The target is UPF0235 protein GH150_05605.

Target sequence: MRVKVRVQPKAAREEVMEQLDGTLKVKTTAPPVKGAANRACIELLAKHFGVKRSNVRIIAGHTSRDKIVEVIGTNQV

Starting antibody Fv, numbered sequentially along each chain: VH: EVQLQQSGAELVRAGSSVKMSCKASGYTSEWSSINWVKQRPGQGLEWIGYINTDSGKTKYNEKFKGKTTLTVDKSSSTAYMQLRSLTSEDSAVYFCARVDSLDDDYGLDYWGQGTTLTVSS VL: DIQMTQTTSSLSASLGDRVTISCRASQDIDNYLNWYQQKPDGTVSLLIYYASTLFSGVPSRFSGSGSGTDYSLTISNLEQEDIATYFCQQSEDLPGTFGGGTKLEIK

Here is the predicted structure of the unmutated complex.
């Protein structure tokens, strides 16, 4: 499934929040450098959806706060 | 222009169920989330939940889980809310309202006119 | 759940006045604060989203301000059509909670 994500780096704590349209706001303590914030985003979303990190993939917006993320949610295999 | 037309007022008995509708018109292919809001007389607004009109994904305020079922018919651009096990506390005006998923900074940008529900004993 | 508080439940003012309606969140909501107008006939309209952005078609006499936990709606040059109840709502995190509303009357 695909979900809209907005990343907020350098937040006071790490958390995932949900907006009125289902967009996920990802707050991370990671600095606003692209590799660190993106890795933290993937980690937080994997925990949020209960999936492996390899099943969470940023498919658009790698250099933007606004991203499209693909989540391969599986309780199978 | 987007318009949300809600179904008419309902008078129903306690213990029954009711299903009300919210039909989008205008640019119907561009709406992505319908939210539902409850307003009791003399009380504020309560957020009930949303339904994504493309995927059918729902989220509910915990207070309304078990009470409320949200569905959508894409072919008619109509969202539905079913309330079950009705009590007098369910008597209220119920609004549907849109969030455009293309711009997630918007609030509830277009509102239906409200459906008045009266639950009698 | 994030609590939203509008401490003033009703407000009277004169035509042409400037009024300010306050809204406080129980935690930082990062400007995800919306303002709605409910006319006496029950119709609800969006005025302001993201704390200060004016929704399309809304008169410029409406403005929003604030940050963190404290937000305000200002109505300049009050007109008769501004008789309504005004609600704030946070959209930072579900459930999208509303303030209790502020009823504006023109004396």
């Amino acid at each position: 499934m695909r979900v809209k994500v907005r990343v907020q780096p350098k937040a006071a704590r790490e958390e995932v929040m949900e907006q009125l349209d289902g967009t996920l706001k990802v707050k991370t303590t990671a600095p606003p450098v692209k590799g660190a914030a993106n890795r933290a985003c993937i980690e937080l979303l994997a925990k949020h959806f209960g999936v492996k990190r390899s099943n969470v993939r940023i498919i658009a917006g790698h250099t933007s706060r606004d991203k499209i993320v693909e989540v391969i949610g599986t309780n199978q295999v | 222009e987007v318009q949300l037309q809600q179904s008419g007022a309902e008078l129903v008995r306690a213990g029954s169920s009711v299903k009300m509708s919210c039909k989008a018109s205008g640019y119907t292919s561009e709406w992505s989330s319908i939210n539902w809001v409850k307003q009791r007389p003399g009380q504020g607004l309560e957020w009930i939940g949303y339904i994504n009109t493309d995927s059918g994904k729902t989220k509910y305020n915990e207070k309304f889980k078990g009470k409320t079922t949200l569905t959508v018919d894409k072919s008619s651009s109509t969202a539905y809310m079913q309330l079950r096990s009705l009590t007098s506390e369910d008597s209220a005006v119920y609004f549907c309202a849109r969030v455009d998923s293309l711009d997630d900074d918007y609030g509830l940008d277009y509102w239906g006119q409200g459906t008045t529900l009266t639950v009698s004993s | 759940d994030i609590q939203m508080t509008q401490t003033t439940s009703s407000l009277s003012a004169s035509l042409g006045d400037r009024v300010t309606i306050s809204c406080r969140a129980s935690q930082d909501i990062d400007n995800y604060l919306n303002w709605y107008q409910q006319k006496p006939d029950g119709t609800v309209s969006l005025l302001i989203y993201y704390a200060s952005t004016l929704f399309s078609g809304v008169p410029s006499r409406f403005s929003g301000s604030g940050s963190g936990t404290d937000y305000s709606l200002t109505i300049s040059n009050l007109e008769q059509e501004d008789i309504a109840t005004y609600f704030c709502q946070q959209s930072e995190d579900l459930p999208g909670t509303f303030g209790g509303g502020t009823k504006l009357e023109i004396k």

All structures and changes in binding described here are computed predictions, and none has been confirmed by measurement.

Judge the design with VH Asp103Glu and VL Gly96Gln: does predicted binding drop? Yes, it drops, so the starting design remains the incumbent, the best so far. Asp103 in CDR-H3 has no stable target contact, and Gly96 in CDR-L3 only grazes target Leu20. Glutamine may crowd that leucine, but the variant cannot be placed reliably, so the cause is uncertain.

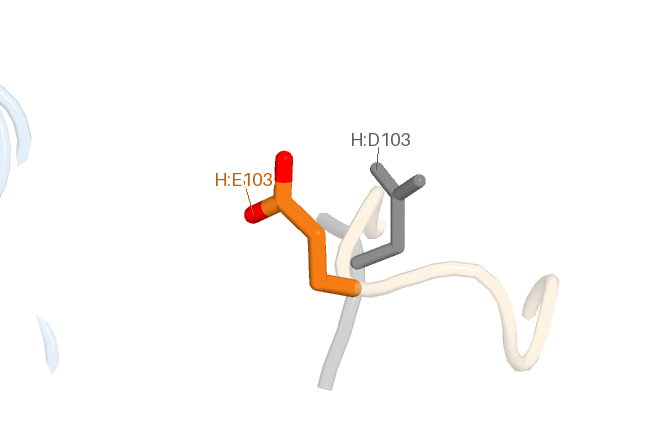
VH Asp103Glu, with no target residue near enough to draw; close-ups show old side chains in gray, new ones in orange and target residues in blue. These views use one predicted model apiece and draw its polar contacts as dashes; a bond that most other predictions lack is treated as absent in the text.

Is VH Val99Leu with VL Glu92Arg something I'd regret ordering? Probably; predicted binding gets worse. Val99 rests against target Leu20 and Asp21, while Glu92 lies against target Met17 and forms salt bridges with Lys25 and Lys27. No dependable pose emerges, but an arginine facing two lysines would plausibly turn attraction into repulsion.

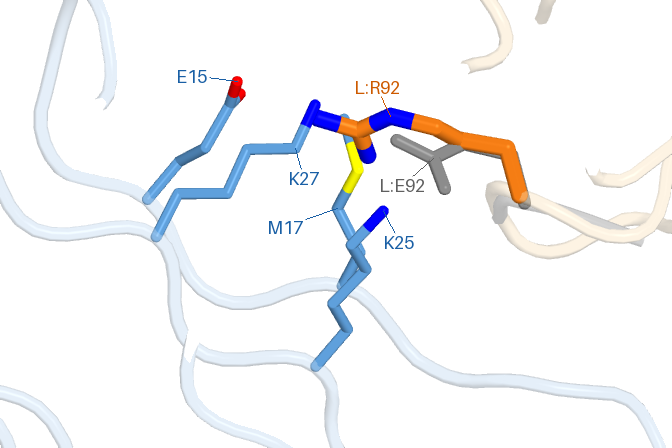
VL Glu92Arg beside target Glu15, Met17, Lys25 and Lys27.

Do VH Ser101Gly and VL Asp93Glu impair binding? Yes, the prediction is that they do. Ser101 hydrogen-bonds through its backbone to target Lys4, and Asp93 touches target Met17 and bonds to the backbone of Glu18. Glycine could loosen CDR-H3, and glutamate could overshoot its partner, though the new pose is too uncertain to show either.

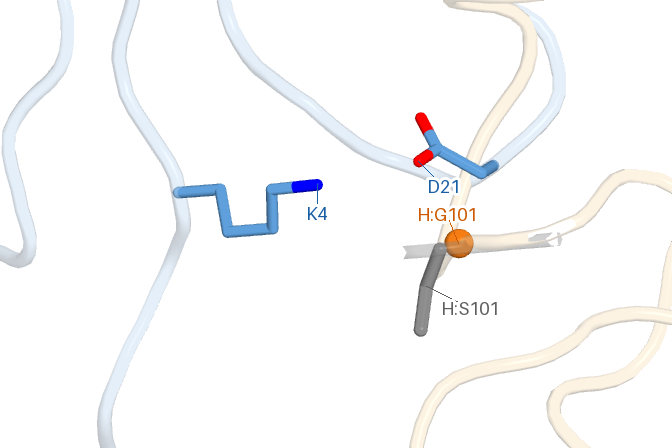
VH Ser101Gly near target Lys4 and Asp21.

Is the design with VH Lys57Tyr and VH Leu102Gln a poorer binder than the incumbent? No, it is predicted to be a far better one, and it becomes the incumbent. In CDR-H2, position 57 trades a salt bridge with target Glu18 for packing against target Met1, Phe49 and Gln76. Position 102, previously without a lasting contact, now brushes target Lys4.

Burying an aromatic ring against methionine and phenylalanine probably repays more than an exposed salt bridge does, although the two substitutions are not separated. The gain comes even though VH Asp105 and VL Tyr32 lose their bonds to target Arg6, and Tyr32 leaves target Lys25.

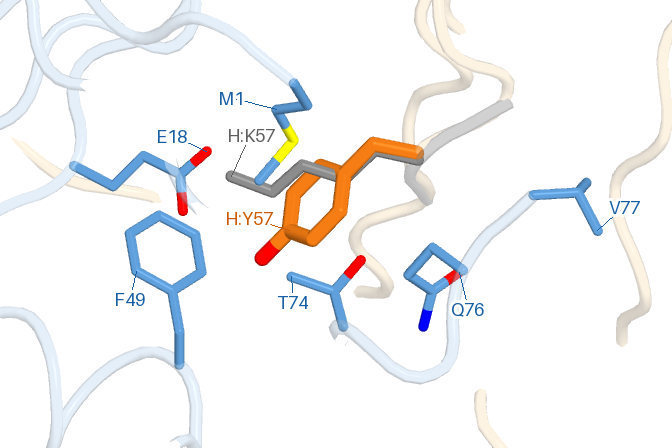
VH Lys57Tyr among target Met1, Glu18, Phe49, Thr74, Gln76 and Val77.

Would you tell me whether VH Trp31Phe with VH Ser101Ala binds more tightly or more loosely? More tightly, by prediction, and both substitutions are carried forward. In CDR-H1, Trp31 lies against target Lys4 and Ile68, whereas the smaller phenylalanine settles along the strand at Arg2, Val3 and Lys4. Ala101 gives up a hydrogen bond to target Asp21 but still rests on it and keeps the backbone bond to Lys4.

VH Glu30 also reaches target Arg2, and VH Asp104 pairs with target Lys4, while VH Lys59 and Val99 lose packing against target Glu18 and Leu20, respectively. A closer fit along the target's first strand may explain the gain.

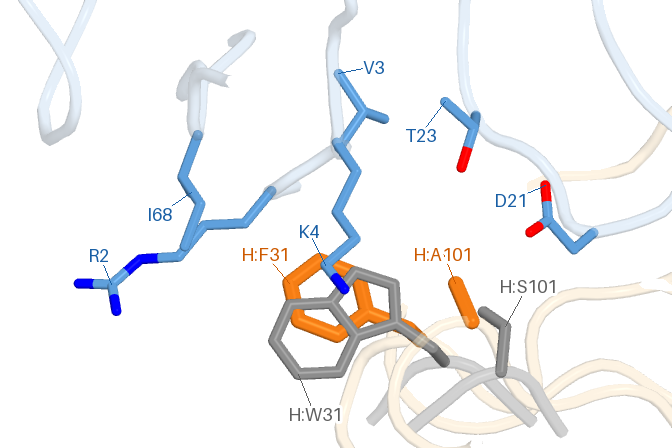
VH Trp31Phe and Ser101Ala with target Arg2, Val3, Lys4, Asp21, Thr23 and Ile68.

Judge VH Phe31Tyr with VL Gln89Arg: does predicted binding drop? Yes, steeply. The first adds a hydroxyl to the ring lying along target Arg2 to Lys4, and the second puts a long, charged side chain where glutamine skims target Leu20. Either polar group could be costly to bury, and without a trustworthy pose neither can be singled out.

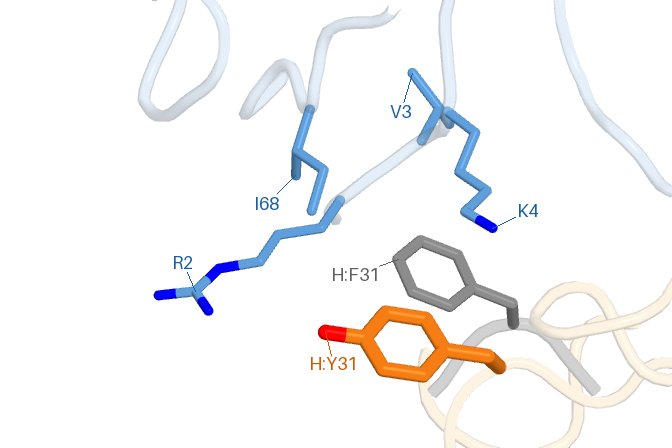
VH Phe31Tyr beside target Arg2, Val3, Lys4 and Ile68.

Would I regret ordering VH Ala101Tyr with VL Ser91His? Probably; predicted binding gets much worse. Ala101 sits against target Asp21, and Ser91 nestles against target Leu20, sharing a backbone hydrogen bond with it. The variant has no convincing placement, perhaps because rings do not fit where small residues approach this target loop so closely.

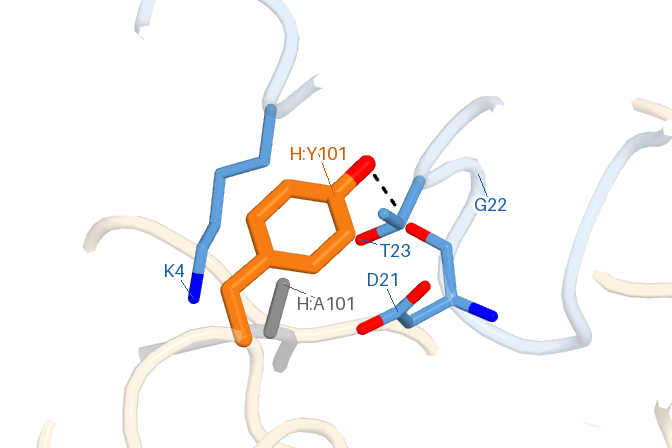
VH Ala101Tyr near target Lys4, Asp21, Gly22 and Thr23.

Do VH Thr58Ser and VH Tyr106Leu impair binding? No; predicted binding is left about intact, and the incumbent stays. Ser58 gains a faint touch on target Gln76, while Leu106 loses the tyrosine's faint touches on target Leu20 and Asp21. Other contacts appear, including a salt bridge from VH Asp105 to target Arg6, without a net benefit. Both positions seem peripheral in this design.

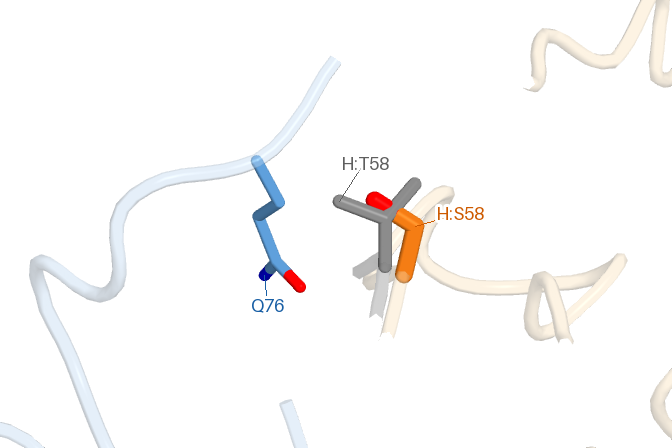
VH Thr58Ser next to target Gln76.

Is the design with VH Phe31Ile and VL Asp30Glu a poorer binder? Yes, a far poorer one in the prediction. Isoleucine holds none of the ring's contacts with target Arg2, Val3 and Lys4, and VH Glu30, Ser55 and Tyr57 also lose packing. VL Glu30 keeps the salt bridge to target Lys25 and adds one to Lys27, and VH Ser33 and Asn35 bond to the backbone of target Leu20. These polar gains apparently cannot make up for the lost packing.

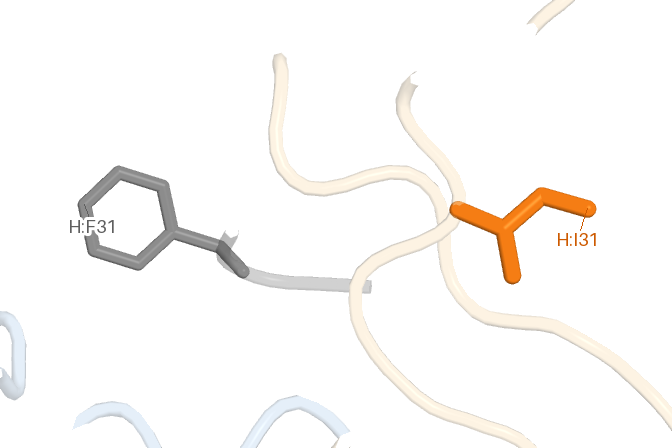
VH Phe31Ile, with no target residue close enough to draw.

Does VH Tyr57Ser with VL Asp93Ser bind more tightly or more loosely? Much more loosely, the model predicts. Tyr57 covers target Met1, Phe49 and Thr74, while Asp93 leans on target Met17. The new contacts cannot be established, but serine is too small to cover the tyrosine's patch, making that a likely loss.

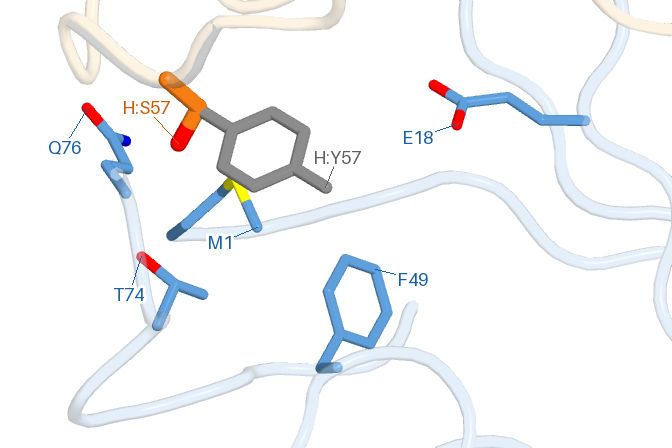
VH Tyr57Ser with target Met1, Glu18, Phe49, Thr74 and Gln76.

Judge VH Ser55Arg with VL Leu94Trp: does predicted binding drop? Yes, sharply. Ser55 touches target Met1. Leu94 fits along target Glu18, Gln19 and Leu20, with a backbone-to-backbone hydrogen bond to Glu18. Both replacements are much bulkier and may push the partners apart, though no reliable pose shows this.

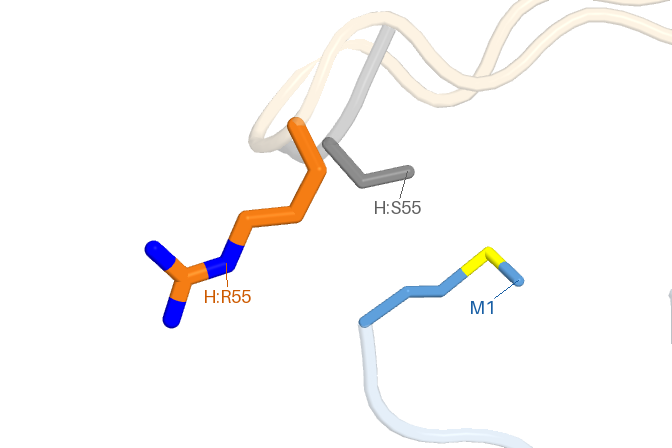
VH Ser55Arg beside target Met1.

Is VH Asn35Phe with VH Gly56Ala something I'd regret ordering? Probably; predicted binding is far worse. Phe35 presses against target Leu20, which asparagine only grazes, and position 56 stays clear of the target. Meanwhile VH Trp47 loses target Leu20, VH Asp104 loses target Lys4, and VL Leu94 loses target Gln19. The added ring may unseat the leucine, so one new hydrophobic contact need not improve the whole fit.

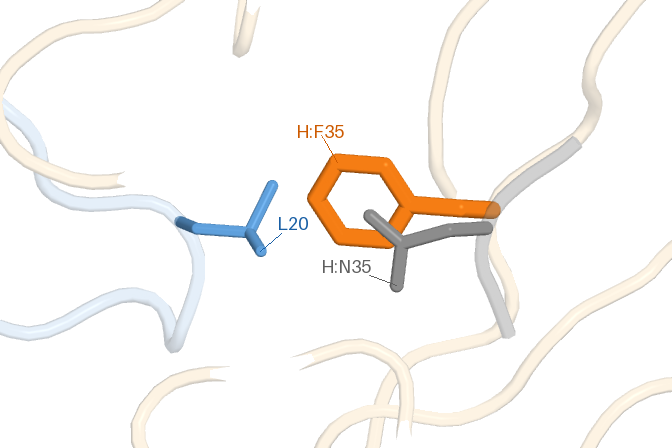
VH Asn35Phe next to target Leu20.

Do VH Phe31Gln and VH Tyr57Ser impair binding? Yes, severely, according to the prediction. Together they remove the ring along target Arg2 to Lys4 and the ring over target Met1, Phe49 and Thr74. The complex can no longer be modelled with confidence, consistent with polar side chains being poor substitutes for this aromatic packing.

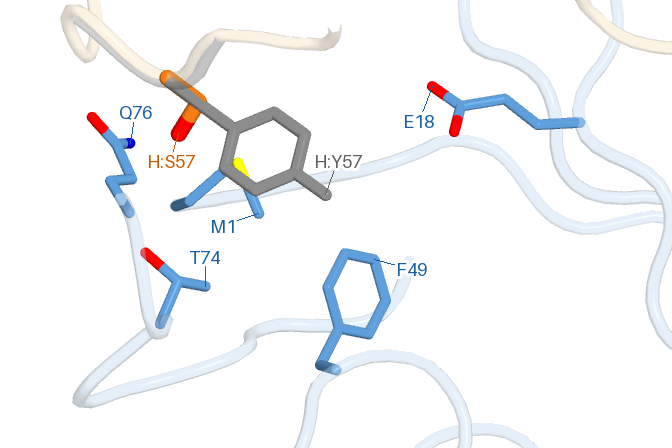
VH Tyr57Ser overlaid on the incumbent's pose, near target Met1, Phe49 and Thr74.

Is the design with VH Tyr106Arg and VH Leu108Trp a poorer binder than the incumbent? Yes, it is predicted to be poorer. Arg106 drops the tyrosine's light contacts with target Leu20 and Asp21, while Trp108 meets Leu20 as leucine does. VH Tyr57 loses target Thr74, but packing appears elsewhere, including VL Gln89 against target Leu20. The contacts do not clearly explain the decline.

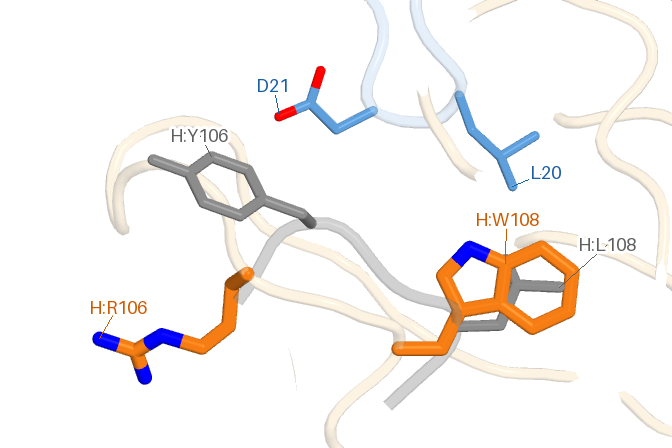
VH Leu108Trp and Tyr106Arg with target Leu20 and Asp21.

Would you tell me whether VH Tyr50Gln with VL Asp93Lys binds more tightly or more loosely? More tightly in the prediction, and this design becomes the incumbent. Tyr50 lies against target Glu18 and hydrogen-bonds to it, whereas Gln50 bonds to the backbone of target Leu20. Lys93 leaves target Met17 and lightly touches Glu15 and Glu18, where a positive charge should be more welcome than a negative one.

VH Thr58 also gains hydrogen bonds to target Gln76, and VH Phe31 reaches target Ile68. Either substitution, or both, could be responsible for the improvement.

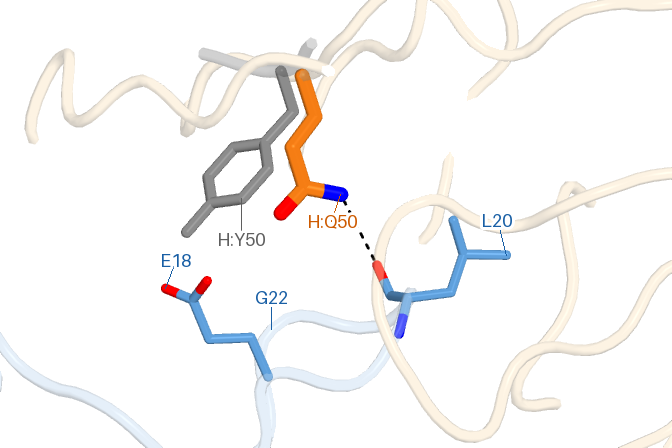
VH Tyr50Gln with target Glu18, Leu20 and Gly22.

Judge VH Ser33Asn with VH Val99Ile: does predicted binding drop? No, it holds about steady, and neither is kept. Asn33 just reaches target Asp21 and Gly22, where serine has no lasting contact. Ile99 keeps valine's contact with target Asp21 and adds Leu20. A little extra bulk seems to be tolerated here without being rewarded.

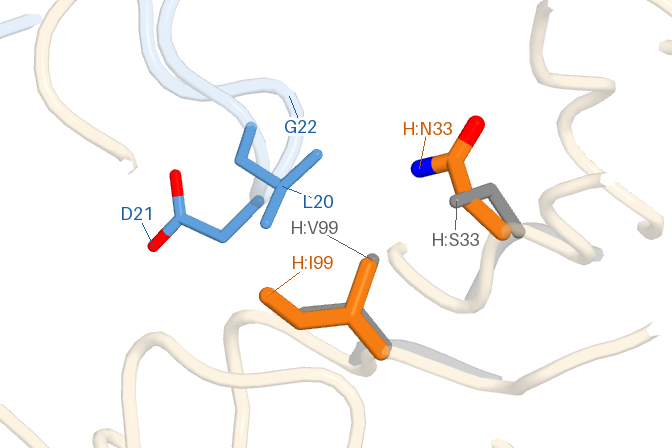
VH Val99Ile and Ser33Asn beside target Leu20, Asp21 and Gly22.

Would I regret ordering VH Thr58Ile with VH Tyr106His? Not really; predicted binding is essentially unchanged, so the incumbent stands. Ile58 retains the backbone bond to target Gln76 and exchanges the side-chain bond for packing. His106 turns a glancing contact into a hydrogen bond with target Asp21, while VH Asp104 loses its salt bridge to target Lys4. These exchanges may simply cancel.

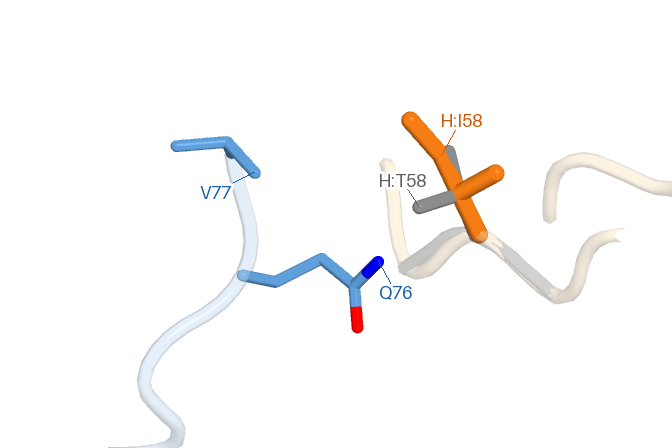
VH Thr58Ile near target Gln76 and Val77.

Do VH Ser33Asn and VH Asp104Gly impair binding? No; predicted binding stays about the same, and the incumbent is retained. Asn33 again brushes target Asp21 and Gly22. Gly104 gives up the salt bridge to target Lys4, which suggests that this charge pair contributes little.

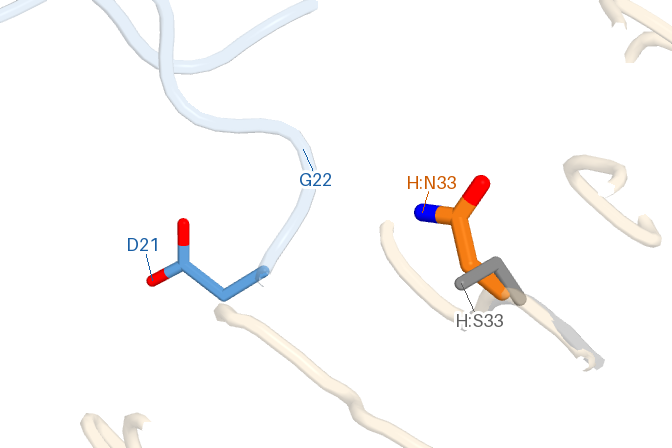
VH Ser33Asn beside target Asp21 and Gly22.

The best design overall carries VH Trp31Phe, Tyr50Gln, Lys57Tyr, Ser101Ala and Leu102Gln, together with VL Asp93Lys. It is predicted to bind far better than the starting design, with a confidently modelled interface.

Final sequences: VH: EVQLQQSGAELVRAGSSVKMSCKASGYTSEFSSINWVKQRPGQGLEWIGQINTDSGYTKYNEKFKGKTTLTVDKSSSTAYMQLRSLTSEDSAVYFCARVDAQDDDYGLDYWGQGTTLTVSS VL: DIQMTQTTSSLSASLGDRVTISCRASQDIDNYLNWYQQKPDGTVSLLIYYASTLFSGVPSRFSGSGSGTDYSLTISNLEQEDIATYFCQQSEKLPGTFGGGTKLEIK

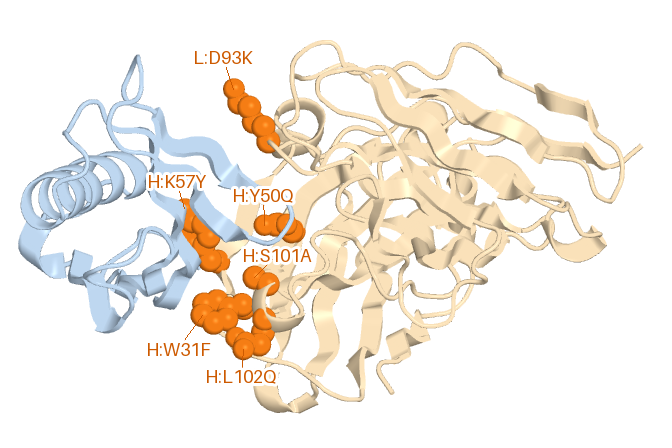
The whole final complex, with the target in pale blue, the binder in pale orange and side chains that differ from the start as orange spheres.

The predictions favor two aromatic anchors: phenylalanine at VH 31 along target Arg2, Val3, Lys4 and Ile68, and tyrosine at VH 57 over target Met1, Phe49, Thr74 and Gln76. Every design that replaces either fares much worse, though each also carries a second substitution.

Around target Leu20, they favor hydrophobic packing from VH Trp47, VH Leu108 and VL Leu94, a small VL Ser91, and a hydrogen-bonding glutamine at VH 50. Compact VH Val99 and Ala101 suit target Asp21. The favored charges are complementary: acidic VL Asp30 and Glu92 face target Lys25, VH Glu30 faces target Arg2, and VH Lys59 and VL Lys93 lie near target Glu18. VH 33, 58 and 104 tolerate the changes tried, and VH 106 accepts leucine or histidine.

The predictions argue against adding large rings around target Leu20 and Asp21, placing positive charge opposite target Lys25 and Lys27, or giving up aromatic packing for another salt bridge.